The target is ornithine carbamoyltransferase from Sphaerotilaceae.

Target sequence: MNSNLDHRRPAPSLPFTTVDGRRRLLDAAQALYQAADAGAPQRPLRGKNIALLSESYDADDTRDLIRAATEAGAQVARIRPSEAGLHDLTTARMLGRLYDAILCEGMPAELVCTLRRETGVPVHADLCDLLPDLQAEADAEPGLPRCAGRTYLLQALLVDTLG

Starting nanobody, numbered sequentially along the chain: DVQLVESGGGLVHPGGSLRLSCAASGRTSSINSMGWFRQAPGKDREFVAAIRLKKGYAYYADSVQGRFTISRDNDKNSVYLQMNSLKPEDTAVYYCAARRSDTLPPRVSVYDYWGRGTQVTVSS

All structures and binding effects here are model predictions, and experiments might show something different.

## Trial 1: Proline in CDR2

The binder mutation A58P was predicted to stabilize the complex greatly. The starting nanobody could not be placed reliably on the target, whereas this variant had a defined binding position. P58 itself only grazed the target's T17 and R22, so contacts do little to explain the gain. Proline restricts the backbone and may have held the neighboring Y57 and Y59 in a useful arrangement. This design became the parent.

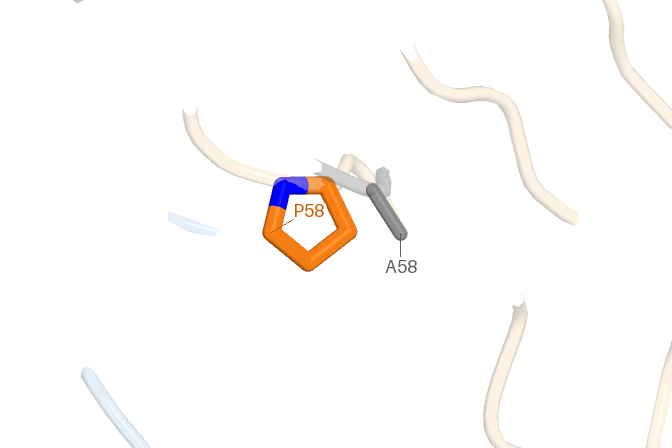
A58P, with no target residue near enough to draw; in close-ups, old side chains are gray, new ones orange and target residues blue. In every panel, a dashed line is a polar contact in that particular model; the text counts only contacts that most of the models share.

## Trial 2: Two leucines

Y57L in CDR2 and P106L in CDR3 together scored far below the parent. The binder's Y57 had rested against the target's hydrophobic L14, F16 and L130 and hydrogen-bonded to the backbone of A125, while P106 had touched the target's V19. The variant had no reliable placement. Leucine offers neither tyrosine's ring and hydroxyl nor proline's rigidity, so either mutation could have been responsible.

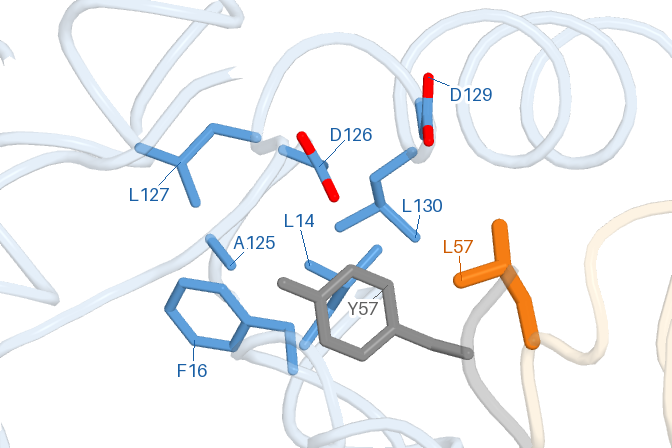
Y57L among target residues including L14, F16, A125 and L130.

## Trial 3: Moving the CDR2 tyrosines

The combination of R52Y, P58Y and Y59N was strongly disfavored by the calculation, and no dependable binding position remained. The binder's R52 had hydrogen-bonded to the backbone of target D129. Its Y59 had lain against the target's T17, T18, V19 and R22, with a hydrogen bond to E137. Asparagine covers much less surface, but the proline from trial 1 was removed too, so the cause was ambiguous.

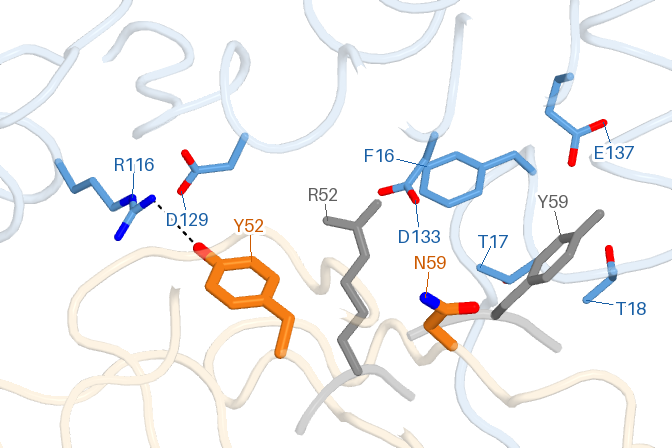
Y59N and R52Y, with target residues including T17, T18, D129 and E137.

## Trial 4: Arginine, phenylalanine and serine

With K55R, Y57F and P106S, the nanobody was much less likely to bind, by the model. In the parent, K55 formed a salt bridge with the target's D126, which arginine could in principle have kept. Phenylalanine lacks the hydroxyl for Y57's bond to target A125, and serine gives up P106's nonpolar contact with target V19. Either loss might explain why the pose became uncertain.

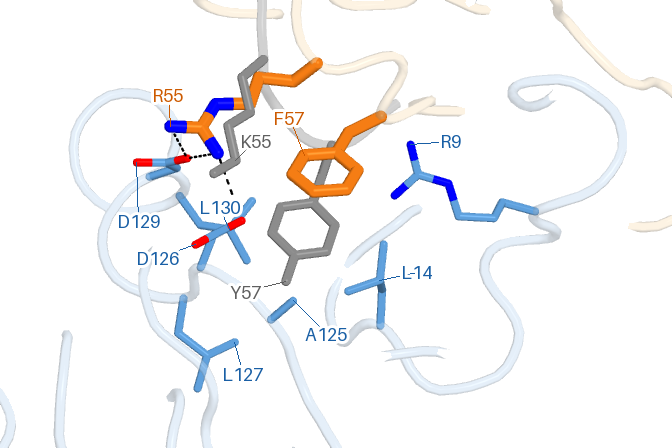
Y57F and K55R near the target's L14, A125, D126 and L130.

## Trial 5: New charges in CDR2, a ring in CDR3

G56D, Y57R and T103F produced a far poorer predicted binder, with no trustworthy pose. The binder's G56 had sat at the edge of target D129, where an aspartate could be repelled. Arginine put a charge where Y57 had met hydrophobic side chains, and phenylalanine added bulk where T103 had fitted against the target's P132 and D133. Each was a plausible liability.

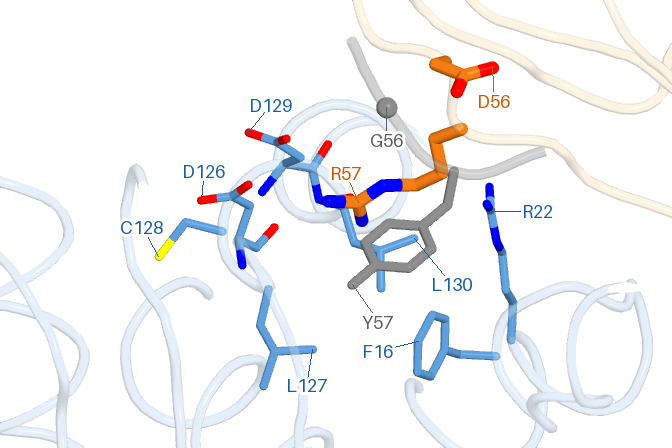
Y57R and G56D overlaid on the parent's pose, near target F16, D126, D129 and L130.

## Trial 6: Polar replacements in both loops

R52N, Y59D and D102H were together predicted to destabilize the complex severely. The binder's D102 had made only slight contact with target D133, so it had little to lose directly. The other mutations removed a positive charge near target D129 and swapped the Y59 ring for an acid near target E137. Both seem ill-suited to an acidic surface, though the model could not place the variant well enough to tell.

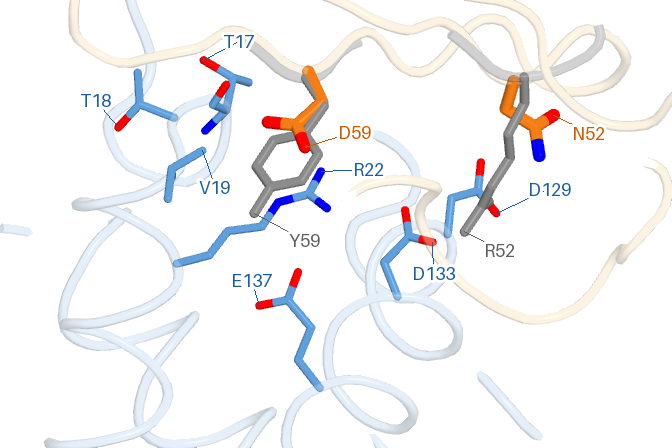
Y59D and R52N superimposed on the parent's pose, with target V19, R22, D129, D133 and E137.

## Trial 7: One larger side chain, two smaller

G56R, T103S and L104A scored about level with the parent, which was kept. The new R56 touched the target's A125 and formed a salt bridge with D126, and the binder's R52 gained contact with target D133. S103 still met the target's P132 and D133. A104 lost leucine's packing against D133 but kept the backbone hydrogen bond, which needs no particular side chain. Gains and losses may have canceled, or all may have been minor.

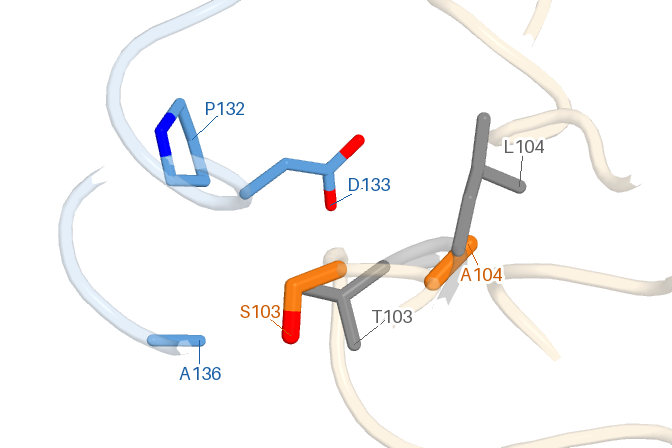
T103S and L104A beside the target's P132, D133 and A136.

## Trial 8: Glycine at 55, leucine at 105

The calculation favored K55G with P105L, and both were carried forward in a new parent. The binder's P105 had made no consistent contact, but L105 lay against A136 and E137 on a target helix. Next door, the backbone of L104 gained a hydrogen bond to target R22. The binder gave up K55's salt bridge to target D126 and Q65's hydrogen bond to target S13. The new CDR3 contacts may have outweighed those losses, although neither mutation was tested alone.

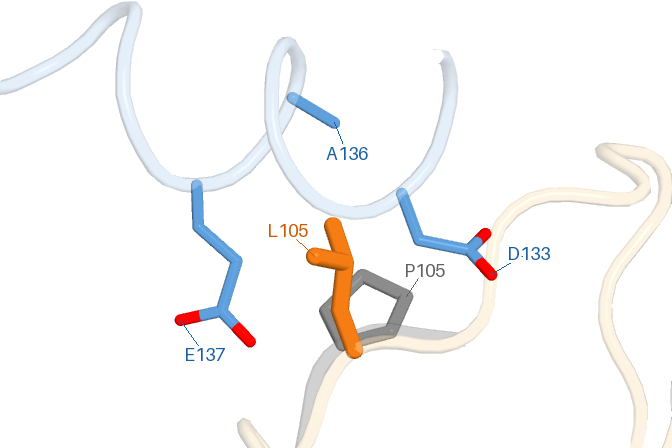
P105L next to target residues D133, A136 and E137.

## Trial 9: Serine and glutamate

Y57S with T103E made binding far less likely, by the model, and left the nanobody's position unresolved. In this parent, Y57 met the target's L14, T17 and L130 and bonded to the A125 backbone, a span that serine is probably too short to cover. T103 had touched the target's P132 and A136, and glutamate there would bring negative charge close to target D133.

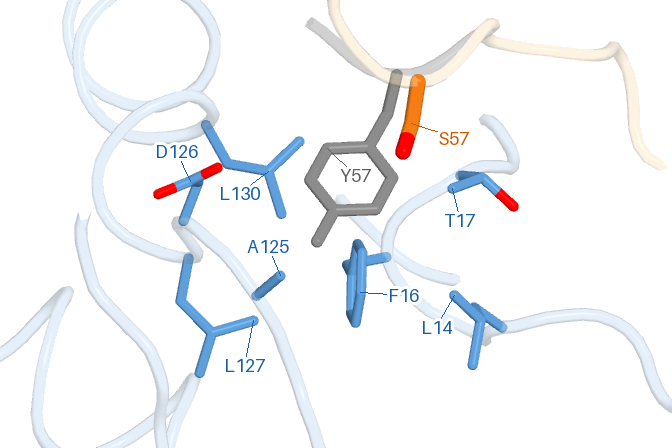
Y57S laid onto the parent's pose, with target L14, F16, T17, A125 and L130.

## Trial 10: Neighboring CDR3 leucines

L104G and L105Y gave a much poorer predicted binder that could not be docked with confidence. The backbone of binder L104 had bonded to the target's R22 and D133. Alanine had been tolerated there in trial 7, but glycine may have made the loop too flexible. Alternatively, tyrosine may have been too large for L105's place against target A136 and E137.

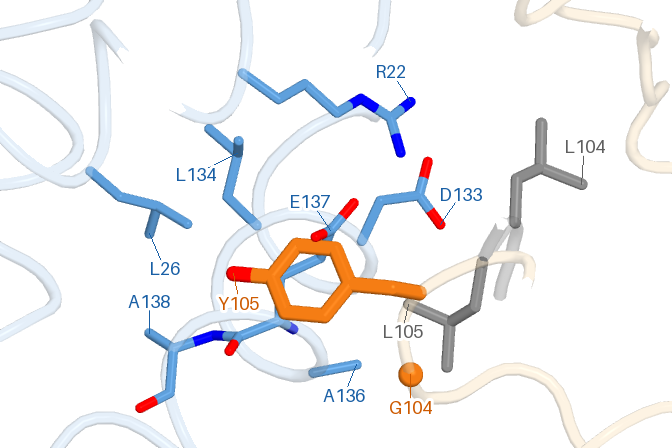
L105Y and L104G overlaid on the parent's pose, near target R22, D133, A136 and E137.

## Trial 11: Phenylalanine at 59

Y59F alone left predicted binding essentially unchanged and was not adopted. Phenylalanine kept the contacts with the target's T17, T18, V19 and R22, but could not hydrogen-bond to E137. This suggested that the ring did the useful work and the hydroxyl added little.

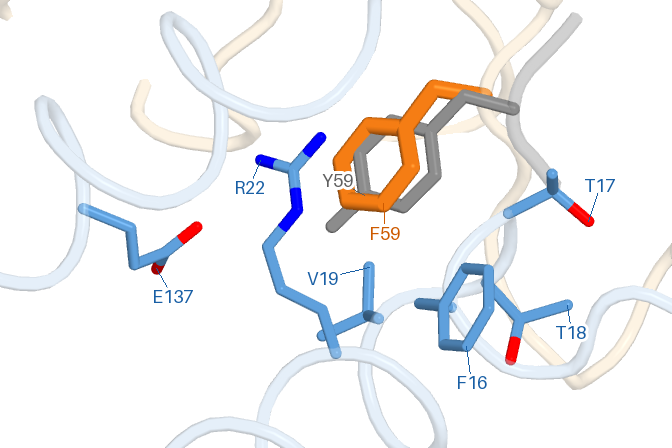
Y59F with the target's F16, T17, T18, V19, R22 and E137.

## Trial 12: Arginine at 59

Y59R, also made alone, was predicted to destabilize the complex sharply. Arginine might have paired with the target's E137, yet no convincing pose emerged. It replaced the ring lying along target T17 to V19 with a flexible, charged chain near target R22. Together with trial 11, this pointed to a need for an aromatic ring.

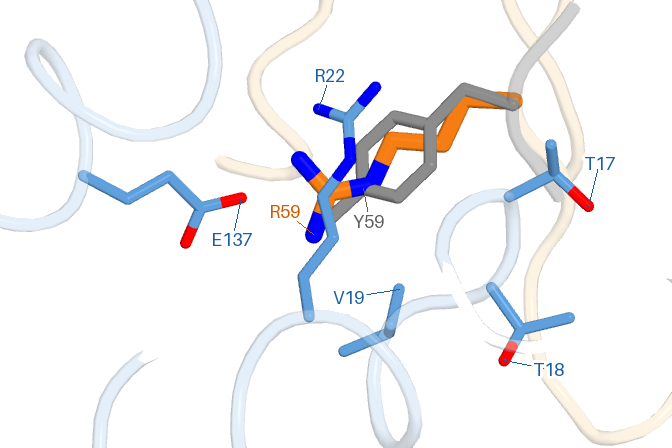
Y59R superimposed on the parent's pose, beside target T17, T18, V19, R22 and E137.

## Trial 13: Histidine and threonine in CDR2

P58H with Y59T scored far below the parent, and the placement was again unreliable. The binder's P58 had only brushed target T17, but replacing it may have loosened the loop. Threonine also lacks the broad face that tyrosine and phenylalanine presented to target T17, T18, V19 and R22.

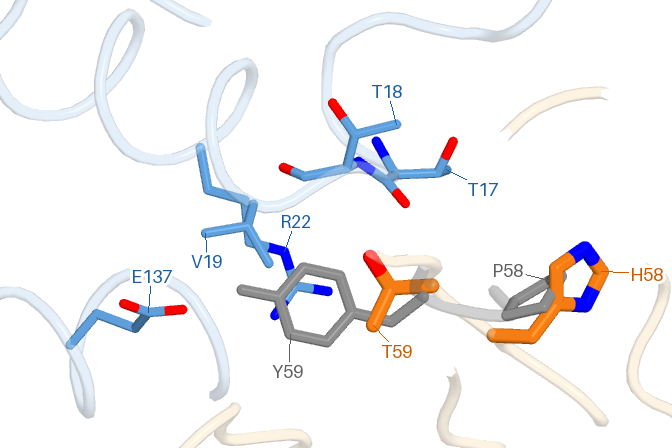
Y59T and P58H laid onto the parent's pose, with target T17, T18, V19, R22 and E137.

## Trial 14: Lysine, arginine and valine

R52K, D102R and L104V yielded a better predicted binder, and all three passed into the next parent. The binder's R52 had bonded to the backbone of target D129 and formed a salt bridge with D133. K52 kept both and added a salt bridge to D129. R102 also paired with D129, replacing an aspartate that had sat close to target D133.

V104 retained the backbone bonds to target R22 and D133 but lost leucine's packing, while T103 shifted its contact from target A136 to D133. Better charge matching with this acidic helix probably helped, though no single mutation could be credited.

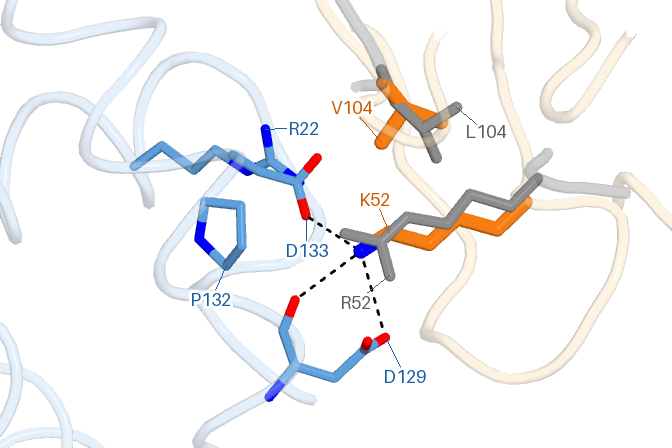
R52K and L104V near the target's R22, D129, P132 and D133.

## Trial 15: Phenylalanine and methionine

Y59F with R107M was neither favored nor disfavored by the calculation, so the parent stayed. As before, F59 preserved the ring's contacts and dropped the bond to target E137. The binder's residue 107 only skimmed target A140 as either arginine or methionine, consistent with a minor role at the rim.

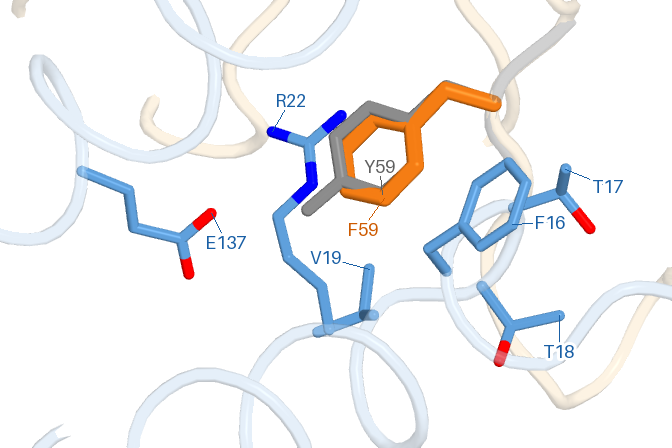
Y59F alongside target residues T17, T18, V19, R22 and E137.

## Trial 16: Arginine at 52, valine at 106

K52R and P106V together scored far below the parent, although the variant kept a defined pose. R52 made the same hydrogen bond and salt bridges as lysine with target D129 and D133, and also pressed against D129. V106 had only a faint contact with target V19, where proline had fitted closely. These small differences hardly explain so large a drop. Arginine had served in earlier parents, which casts suspicion on the loss of proline without isolating it.

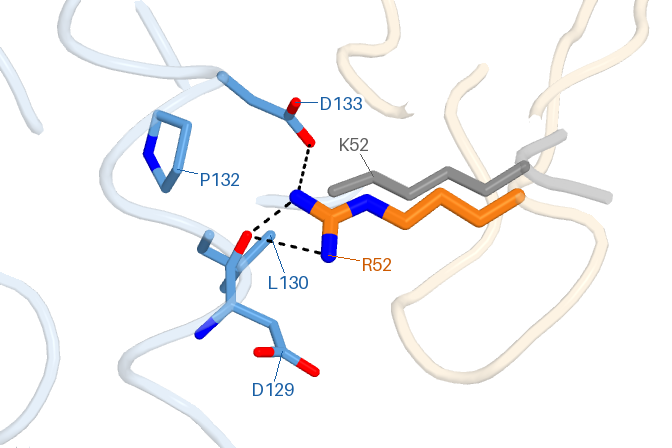
K52R with the target's D129, L130, P132 and D133.

## Trial 17: Tyrosine at 102

The single mutation R102Y made the nanobody far less likely to bind, by the model, with no credible pose. Tyrosine could not replace arginine's salt bridge to target D129. Earlier parents had held a pose with aspartate here, however, so the lost charge may not be the whole story. A bulky ring may also have fitted poorly.

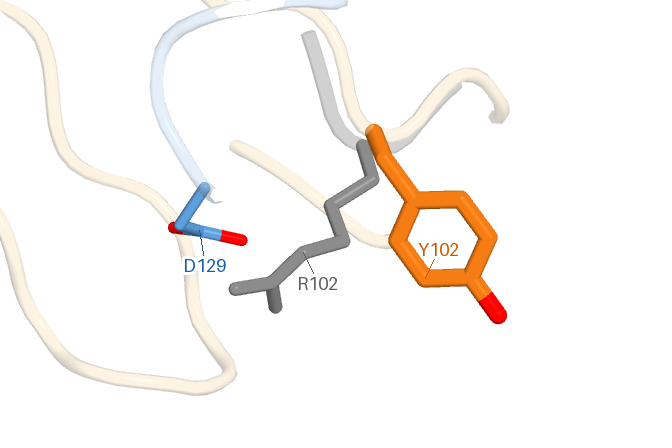
R102Y overlaid on the parent's pose, beside target D129.

## What this target wants

The best design overall came from trial 14. It carried R52K, K55G, A58P, D102R, L104V and P105L, and was a far better predicted binder than the start, with a confidently modelled interface.

Final sequence: DVQLVESGGGLVHPGGSLRLSCAASGRTSSINSMGWFRQAPGKDREFVAAIKLKGGYPYYADSVQGRFTISRDNDKNSVYLQMNSLKPEDTAVYYCAARRSRTVLPRVSVYDYWGRGTQVTVSS

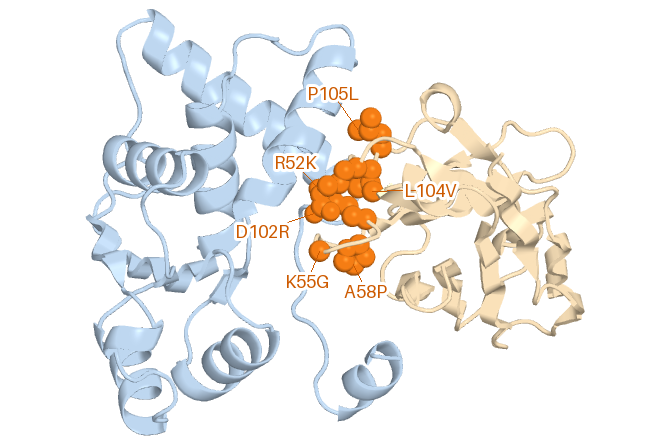
The final complex, with the target pale blue, the binder pale orange and side chains that differ from the start as orange spheres.

The predictions favored proline at binder position 58, flanked by aromatic residues. Position 59 needed a ring, tyrosine or phenylalanine, against the target's T17, T18, V19 and R22. Y57 covered the target's L14, F16 and L130 and bonded to A125. Every variant replacing it fared badly, though always with other mutations present. The framework contributed nearby, with binder F47 and Y60 meeting target V19, and D62 and Q65 meeting target T18.

Opposite the target's D129 and D133, the calculation favored positive charge, supplied by K52 and R102. The rest of the CDR3 contact came from a small residue at 103, backbone hydrogen bonds from 104, leucine at 105 against target A136 and E137, and proline at 106 against target V19.

The clearest things to avoid, by the model, were arginine at 59 and tyrosine at 102. Mutation combinations also argued, less directly, against replacing P58 or P106, adding acids near the target's acidic helix, or pairing glycine at 104 with tyrosine at 105.